# Substitutions in an antibody Fv modelled against a Phenylobacterium NUDIX protein

The target is a putative NUDIX family NTP pyrophosphohydrolase from Phenylobacterium, possibly a single domain of it. Its site combines a helical surface, bearing both hydrophobic and charged side chains, with two neighbouring loops.

Target sequence: MSAGKASSGANAGSAGLLVYRRRLDGPQVLLVHPGGPFWRGKELRAWSFPKGRIRQWEQPLAAARREFGEETGLEVDGPFLPLSPVRRSGGGLTFCWMTEADLDLSKARSNTFELMDRRGAPRSLPEIDAYEYCDAELALARIHKSLLPVLDEALRHLGVGPGRPVSGT

Starting Fv: VH: EVQLVESGAEVVKPGASVKMSCKASGYTFTKHSIHWIKQTPGQGLEWIGAIFPKNGKTSYTQKFKVKATLTSDKSSSTAYMQLSSLTSEDSAVYFCARLFGKLTGQIVYWGQGTSVTVSS VL: DIVMTQSPASLTVSLGQRATISCRASKSLLDSGSDDVHWYQQRPGQPPKLLIYLDLLLNSGVPARFNGSGSGTDFTLNIHPVEEEDAATYYCQHYSGGPVTFGSGTKLEIK

Backbone model:
């Protein structure tokens, strides 16, 4: 009896990892900026965390880890805490996990995609053109609006919310 | 927990001045601005201005630049607002408030309000 | 200077129905780099309380029947189903790093 595959002609969704680290003045979350000309110079509501499409028969967490590796060139070991999925603008869900890691971003390197320039010539561009650990307020200002609920949930796990101070400890 | 506790209600005569206070606790006072907001009965909320206690820098809405003076005392973690040359139009409830932060700007803490009544 | 205009100024809604409150900016908030709008609920004799922040996020303890949305110049607060405890005045707010700008307010009554 063949299972599962016939029901999945629809969009399988996306998966991503929200990596955080702790500092004396509070938690920081790793955000990434999309490469390419559309996003150039756009800071607010333009950043994301590493995420991408789930392949057929791929477990969502495995997809999140694979996409993280592809977009950053780095690895994280867990443990992974699941976050509530969010709806994508194009349909389907984005499944997210958070994990603690203090990564050396100087070693981060992105996979690439191709885009035709204005002259019709193909160009290979990084999927991600910037990586930054952001404090809670900066992360809330920068992240794409569709991902705000995921970030907000993650920050609440870290003891940060609209009514909780970040300072001191 | 963060708290903003304001001074009590004031009944004052036209032409007088009043100074109200906002005592902050539960966070590092010098790291966040204190904002002041006017609410007239039956009317909306009006931002008056803000003070940054670290350096005493103030900003005001044009309407309040002459009417209001904002100060603070770091040693007591207290912000003050003085209103001068009072008229009946100054009768209102005045809130002190603190934002989550300067980038996103939601108001997460409100004082309980200071009622000012200007009457002859 | 940005003006935030709310409509309606007053709204009466039957218990269990939907209340819709609009907040319109006089120019696109995206011109300041973000279009973040916050919503407050104020009951008589109380300070306002943060209800929704960053357009869509519910503050701690706010029930899921509250929903925020919008972008650019047009922002909406929806309450569905409306309950008696929702009788209050609602304000939208924007902050552009300088002045704090409030909407004109909407009084919600339940019949």
């Amino acid at each position: 009896m063949s299972a599962g595959k016939a029901s999945s002609g629809a969009n399988a969704g996306s998966a991503g990892l929200l990596v955080y680290r702790r500092r004396l003045d509070g938690p920081q979350v790793l955000l990434v900026h999309p490469g390419g000309p559309f996003w150039r110079g756009k800071e607010l509501r333009a950043w994301s965390f590493p995420k991408g499409r789930i392949r057929q028969w791929e477990q969502p967490l495995a997809a999140a880890r694979r996409e993280f590796g592809e977009e950053t060139g780095l690895e994280v070991d867990g443990p992974f805490l699941p976050l509530s999925p969010v709806r994508r603008s194009g349909g389907g869900l984005t499944f997210c996990w958070m994990t603690e890691a203090d990564l050396d971003l100087s070693k981060a390197r992105s996979n690439t995609f191709e885009l035709m320039d204005r002259r019709g010539a193909p160009r290979s561009l990084p999927e991600i053109d910037a990586y930054e650990y952001c404090d809670a307020e900066l992360a809330l200002a920068r992240i794409h609006k569709s991902l705000l609920p995921v970030l907000d949930e993650a920050l609440r796990h870290l003891g940060v919310g609209p009514g909780r101070p970040v300072s001191g400890t | 927990e963060v708290q903003l506790v304001e001074s009590g209600a004031e009944v004052v005569k036209p032409g007088a001045s009043v100074k109200m206070s906002c005592k902050a606790s539960g966070y590092t006072f010098t790291k966040h601005s204190i904002h002041w907001i006017k609410q007239t009965p039956g009317q909306g909320l009006e931002w008056i201005g803000a003070i940054f206690p670290k350096n005493g820098k103030t900003s005001y809405t044009q309407k309040f630049k002459v009417k209001a003076t904002l100060t603070s005392d770091k040693s007591s973690s207290t912000a003050y607002m003085q209103l001068s040359s009072l008229t009946s139009e100054d009768s209102a409830v005045y809130f002190c408030a603190r934002l989550f932060g300067k980038l996103t700007g939601q108001i997460v803490y409100w004082g309980q309000g200071t009622s000012v009544t200007v009457s002859s | 200077d940005i003006v935030m205009t709310q409509s309606p100024a007053s709204l009466t809604v039957s218990l269990g129905q939907r209340a819709t409150i609009s907040c319109r900016a006089s120019k696109s908030l995206l011109d300041s780099g973000s279009d973040d709008v916050h919503w407050y609920q104020q009951r008589p004799g109380q300070p306002p309380k943060l209800l929704i922040y960053l357009d869509l996020l519910l503050n701690s303890g706010v029930p899921a029947r509250f929903n925020g949305s919008g972008s650019g110049t047009d922002f909406t607060l929806n309450i569905h189903p409306v309950e008696e405890e929702d009788a209050a005045t609602y304000y939208c707010q924007h902050y552009s790093g300088g002045p704090v700008t409030f909407g004109s307010g909407t009084k919600l009554e339940i019949k």

All structures, and all gains or losses in binding, are computed rather than measured. Binder residues are marked HC (heavy chain) or LC (light chain), unmarked residues belong to the target, and numbering is sequential along each chain. Each mutant is built on the baseline, the best design so far, and its substitutions are carried forward only where stated.

## HC CDR3 and LC CDR2

HC F100W enlarges a CDR3 ring that rests against Glu137, Leu140 and Pro162. In a word, the prediction is better, and the mutant becomes the baseline. HC Trp100 keeps those contacts, reaches Val160 and Gly161, and hydrogen-bonds to the Gly161 backbone. The indole's larger surface and NH donor probably outweigh the loss of a hydrogen bond between LC Tyr53 and Arg156.

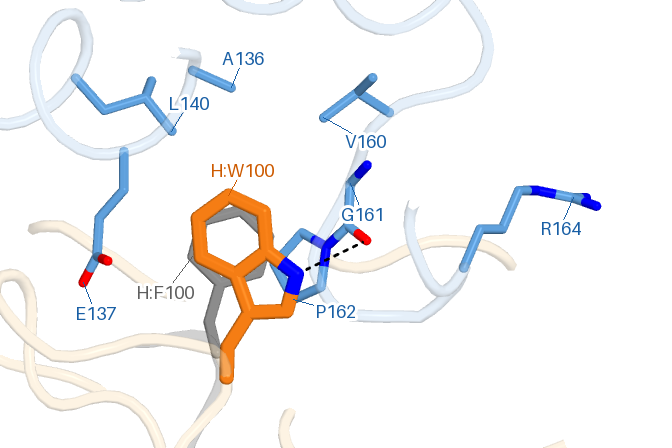
HC F100W beside Glu137, Leu140, Gly161 and Pro162, with the old side chain gray, the new one orange and target residues blue. Each close-up shows one of several predicted models, with close polar atoms joined by dashes; the text goes by what most predictions agree on, which may be fewer bonds.

HC W100R with LC Y53W/L54F/L57A replaces that tryptophan and three LC contacts: framework Tyr53 on target Asp152 and Pro162, LC Leu54 on Leu140 and Leu148, and LC Leu57 on Leu148 and Asp152. The set is computed to be strongly affinity-reducing. No reliable complex emerges. Lost hydrophobic packing is a plausible cause, but no single substitution can be blamed.

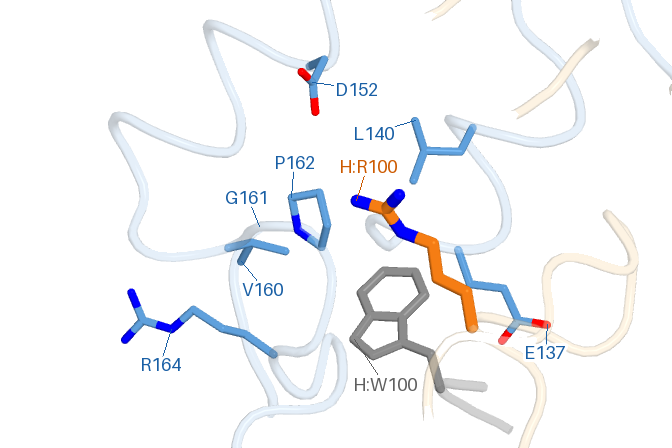
HC W100R with Glu137, Leu140 and Val160 to Pro162.

HC T104S removes a methyl group from a CDR3 threonine that hydrogen-bonds to Glu137 and lies against Leu140 and Ala141. Introduced into the baseline, it produces a large loss in predicted binding. The serine only grazes Glu137, and LC Asn59 loses its hydrogen bond to the Gly163 backbone. Since serine retains the hydroxyl, the methyl probably helps seat the loop on the helix.

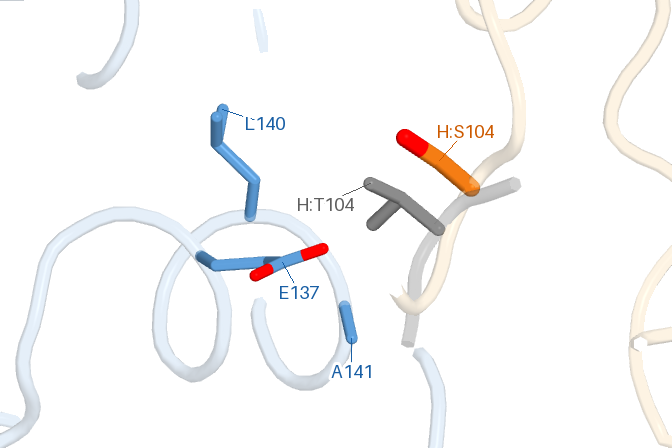
HC T104S beside Glu137, Leu140 and Ala141.

HC G101N with LC S60W enlarges two marginal residues, the first near Glu137 and the second near Gly163 and Arg164. Judged against the baseline, the modelled hold is firmer, and both are kept. HC Asn101 meets Glu137 and bonds to its backbone, while LC Trp60 covers Arg156, Gly163 and Arg164. The pose shifts, costing HC Leu103 and HC Thr104 their backbone bonds to Glu137. Added contact surface may explain the gain, though the two contributions cannot be separated.

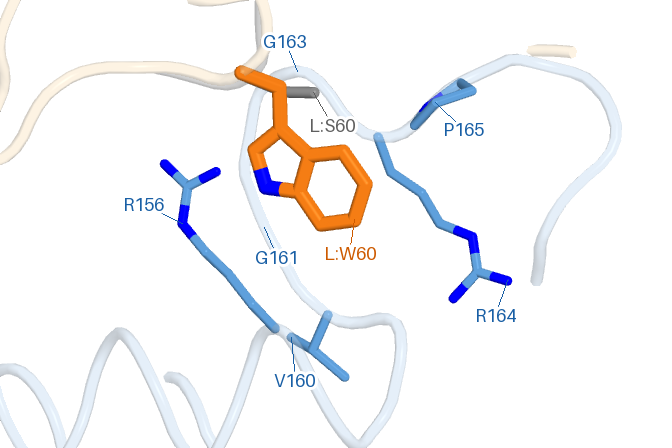
LC S60W with Arg156, Gly163, Arg164 and Pro165.

HC W100N with LC L58D replaces the indole lying on Leu140 and Val160 to Pro162, and a leucine whose backbone bonds to Arg156. Predicted affinity stands far below that of the baseline. The binding mode is uncertain, but asparagine is probably too small and polar to stand in for tryptophan, and the aspartate may also contribute.

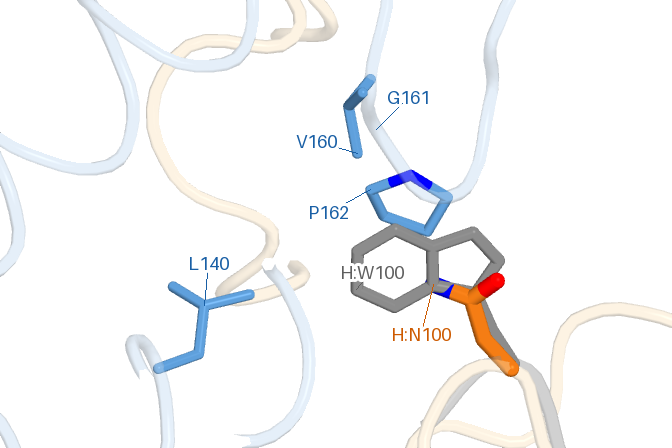
HC W100N, laid onto the baseline pose, near Leu140 and Val160 to Pro162.

HC V108T adds polarity to a CDR3 residue touching Pro162. In the model it looks like a wash, and the baseline stands. Threonine keeps the contact, presumably because it shares valine's branched shape.

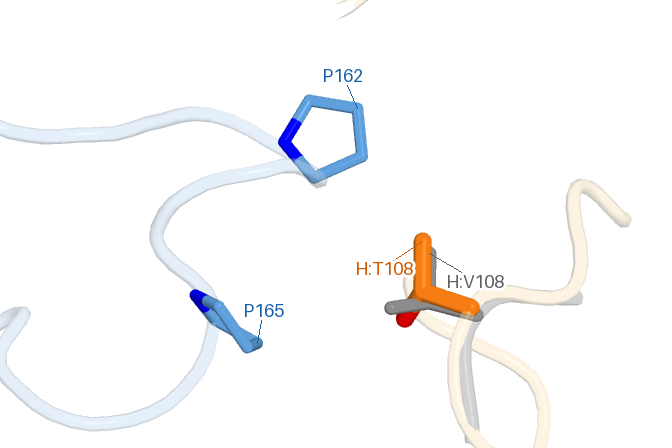
HC V108T beside Pro162 and Pro165.

## LC loops and the Leu148 patch

LC G33S/S34R/L57F/N59D alters two CDR1 residues that skim Leu44 and Arg45, the leucine on Leu148, Pro149 and Asp152, and the asparagine that meets Pro162 and bonds to Gly163. In short, the prediction is much worse. The Fv cannot be placed with confidence. An arginine introduced near Arg45 could be repelled, although that is only one candidate cause.

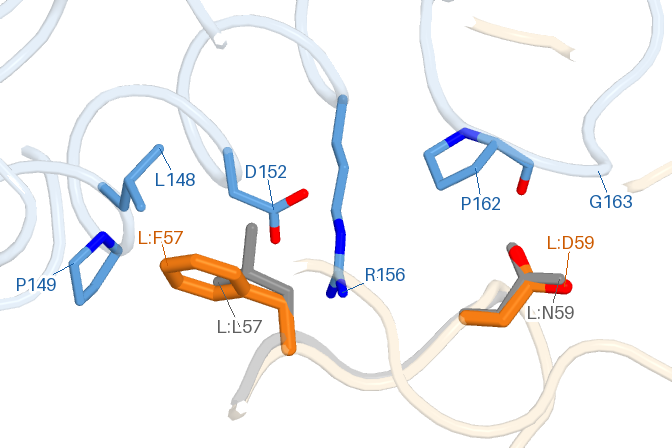
LC L57F/N59D with Leu148, Pro149, Asp152, Pro162 and Gly163.

HC W100N with LC G33I/L54W/L57F removes the indole from Pro162, adds a side chain near Leu44 and enlarges both leucines on Leu148. This combination is also modelled as strongly affinity-reducing. Without a dependable structure, loss of the indole and crowding around Leu148 both remain possible explanations.

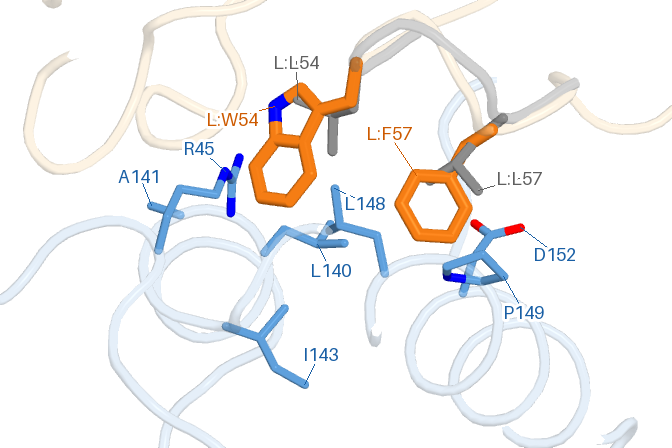
LC L54W/L57F, laid onto the baseline pose, near Leu140, Leu148, Pro149 and Asp152.

## The helical surface from Glu137 to Arg156

HC L103K with LC Y53F/L57V/L58F changes the CDR3 leucine on Glu137, Leu138 and Ala141, the tyrosine bonded to Asp152, and the leucines at Leu148 and Arg156. Together they produce a large loss in computed binding. The new contacts are unresolved, but phenylalanine lacks the hydroxyl that engages Asp152, and lysine brings charge to a partly hydrophobic patch.

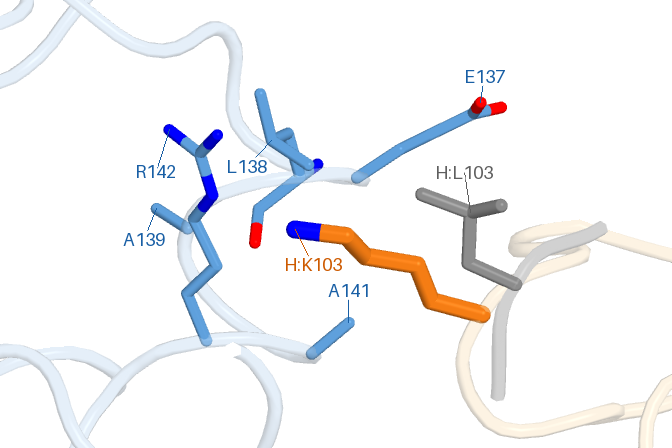
HC L103K, laid onto the baseline pose, beside Glu137, Leu138 and Ala141.

HC K102R exchanges a CDR3 lysine that only brushes Glu137. Its predicted hold is neither firmer nor looser than the baseline's, and it is not kept. Arginine forms a salt bridge and a backbone hydrogen bond with Glu137, so the contacts alone do not explain the result. The cost of desolvating the charges may cancel the benefit.

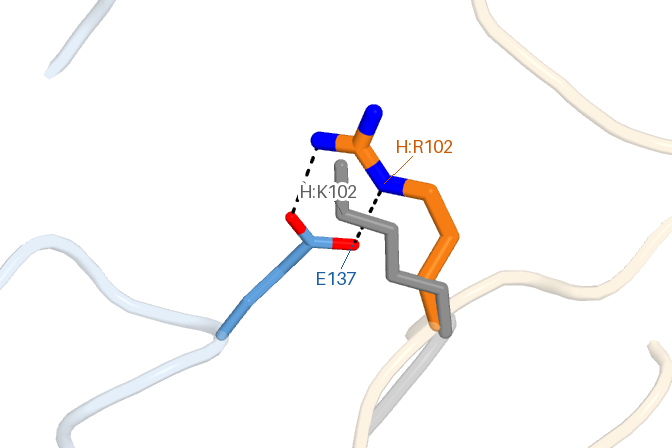
HC K102R beside Glu137.

HC N101I/L103M with LC Y53H/L54V replaces two CDR3 residues on Glu137, the tyrosine at Asp152 and Pro162, and the leucine bridging Leu140 and Leu148. Expected affinity falls far below the baseline's. No trustworthy pose is available, though altering the fit of both chains at once may leave too little support.

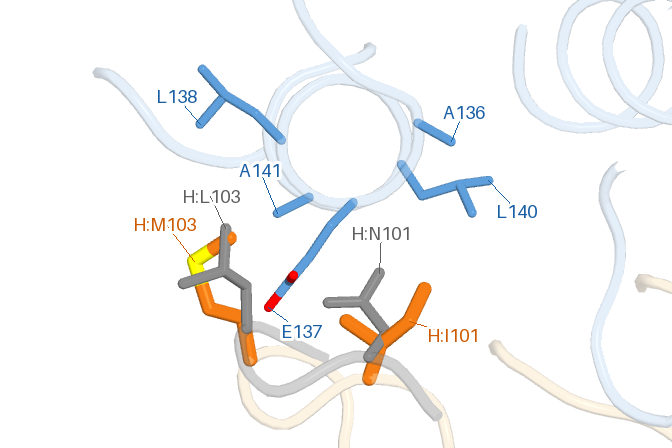
HC N101I/L103M with Glu137, Leu138, Leu140 and Ala141.

LC L57P changes only the CDR2 leucine lying on Leu148, Pro149 and Asp152. In the model it looks like a large step backward. Proline makes no stable target contact, and the backbone bond from LC Leu58 to Arg156 disappears, although LC Leu56 now reaches Leu148 and Asp152. Lost packing and proline's constraint on the backbone probably both matter.

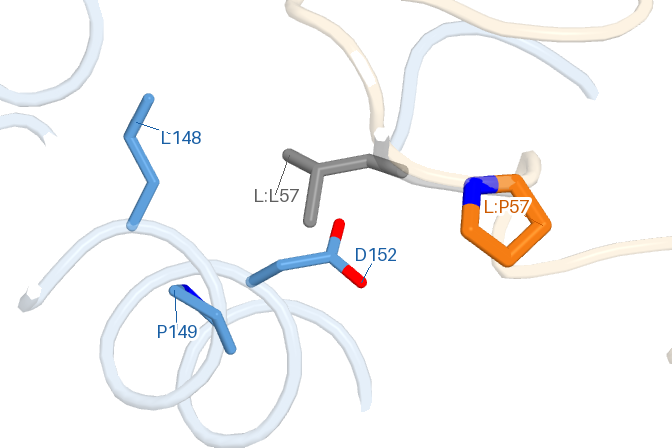
LC L57P beside Leu148, Pro149 and Asp152.

HC T104F with LC L54M/L58E/W60I replaces the threonine on Ala141, the leucine on Leu140 and Leu148, the leucine bonded to Arg156, and the tryptophan over Arg156, Gly163 and Arg164. Put briefly, the prediction is much worse. The complex is too uncertain to interpret, but phenylalanine may crowd Ala141, and isoleucine offers less surface than tryptophan.

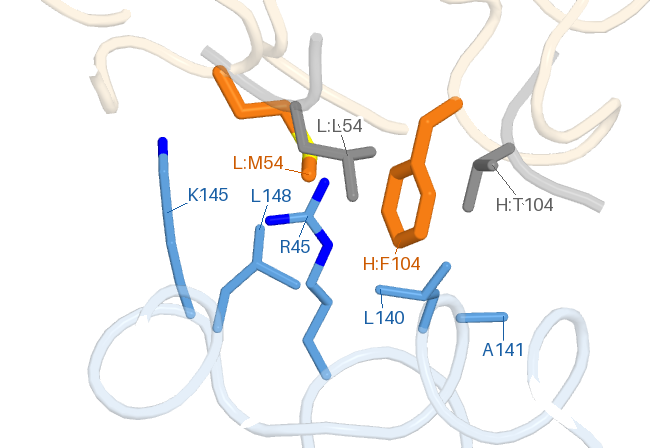
HC T104F and LC L54M with Leu140, Ala141 and Leu148.

## Contacts around Glu137 and Lys145

HC H32Y/L103I/Q106E/V108T changes two residues without steady target contact, HC His32 in CDR1 and HC Gln106 in CDR3, along with the leucine on Glu137, Leu138 and Ala141 and the valine on Pro162. The set is computed to be affinity-enhancing, and all four enter the baseline. HC Tyr32 touches and hydrogen-bonds to Glu137, HC Ile103 retains Leu138 and Ala141, HC Thr108 retains Pro162, and HC Glu106 remains unengaged. The tyrosine's longer reach is a plausible contributor, but only HC V108T has been tested alone, and it is neutral there.

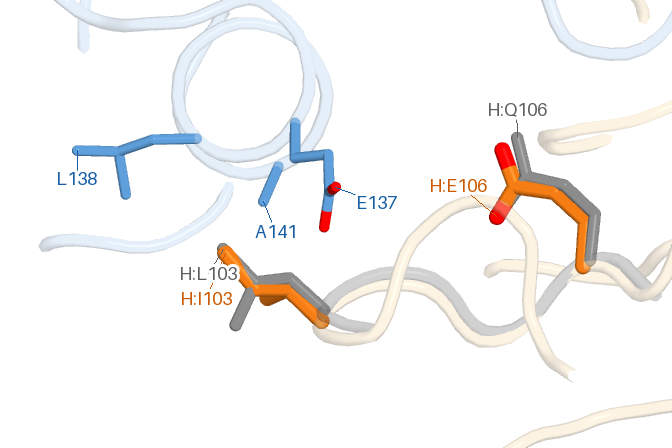
HC L103I/Q106E with Glu137, Leu138 and Ala141.

HC I103F with LC L56R replaces the isoleucine on Leu138 and Ala141 and a CDR2 leucine on Lys145 and Pro149. The pair produces no net change in predicted binding and is not kept. Phenylalanine adds contact with Glu137, while arginine places positive charge near Lys145, which loses its hydrogen bond with the LC Gly70 backbone. These effects may offset each other.

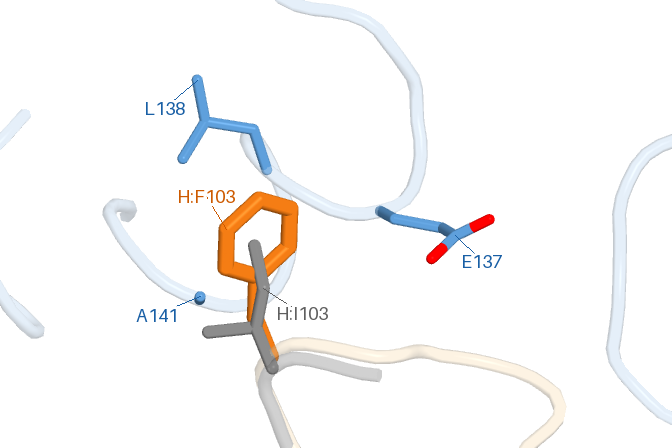
HC I103F beside Glu137, Leu138 and Ala141.

LC D35Q/L57F changes a CDR1 aspartate salt-bridged to Lys145 and the leucine on Leu148, Pro149 and Asp152. Against the baseline, the modelled hold is looser. Phenylalanine keeps all three contacts, while glutamine trades the salt bridge for a backbone hydrogen bond and contact with Arg45. LC Asp36 picks up a salt bridge to Lys145, but LC CDR2 loses some packing on Lys145 and Leu148. Either the missing charge or the bulkier ring could be responsible.

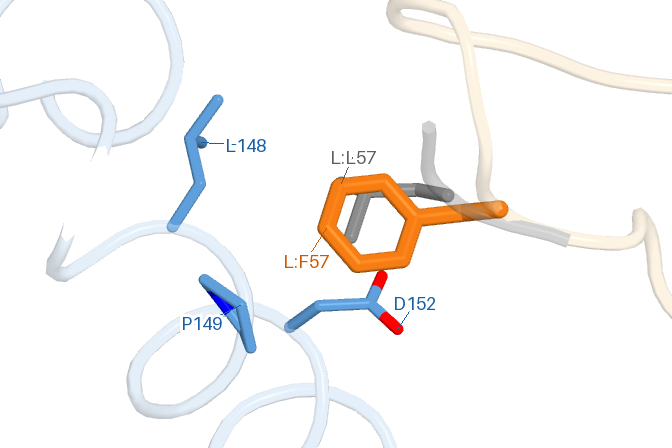
LC L57F beside Leu148, Pro149 and Asp152.

## The whole interface

The best design carries HC H32Y/F100W/G101N/L103I/Q106E/V108T and LC S60W. It is predicted to bind far better than the starting Fv, and its interface is modelled with confidence.

Final Fv: VH: EVQLVESGAEVVKPGASVKMSCKASGYTFTKYSIHWIKQTPGQGLEWIGAIFPKNGKTSYTQKFKVKATLTSDKSSSTAYMQLSSLTSEDSAVYFCARLWNKITGEITYWGQGTSVTVSS VL: DIVMTQSPASLTVSLGQRATISCRASKSLLDSGSDDVHWYQQRPGQPPKLLIYLDLLLNWGVPARFNGSGSGTDFTLNIHPVEEEDAATYYCQHYSGGPVTFGSGTKLEIK

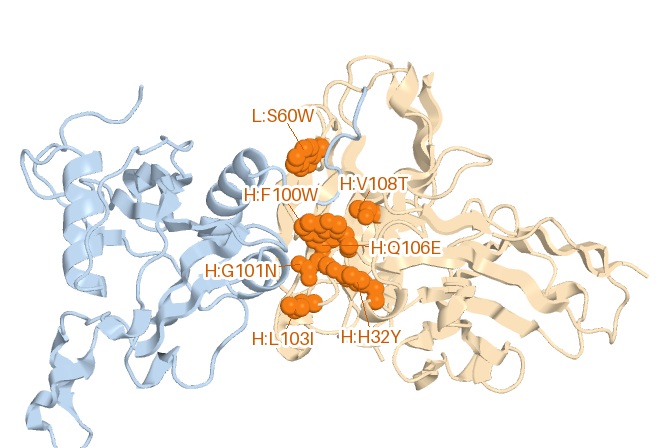
The final complex, with the target pale blue, the binder pale orange and side chains that differ from the start as orange spheres.

The predictions favor broad aromatic surfaces against the target loop from Gly159 to Pro165. HC Trp100, which also bonds to the loop's backbone, has the most direct support, while LC Trp60 arrives as one of a favorable pair. On the helices they favor compact hydrophobic packing from HC Thr104, LC Leu54 and LC Leu57. Polar partners surround this core: HC Tyr32 and HC Asn101 at Glu137, LC Tyr53 at Asp152, LC Asp35 and LC Asp55 at Lys145, and LC Asp36 at Arg45.

HC position 108 accepts valine or threonine, HC position 103 appears to tolerate several hydrophobic side chains, and an extra salt bridge from HC position 102 brings no predicted gain. The clearest things to avoid are serine at HC position 104 and proline at LC position 57. Every mutant that replaces HC Trp100, LC Tyr53 or LC Leu54 is also predicted to bind far worse, though always with other substitutions present, so the predictions favor leaving those three in place.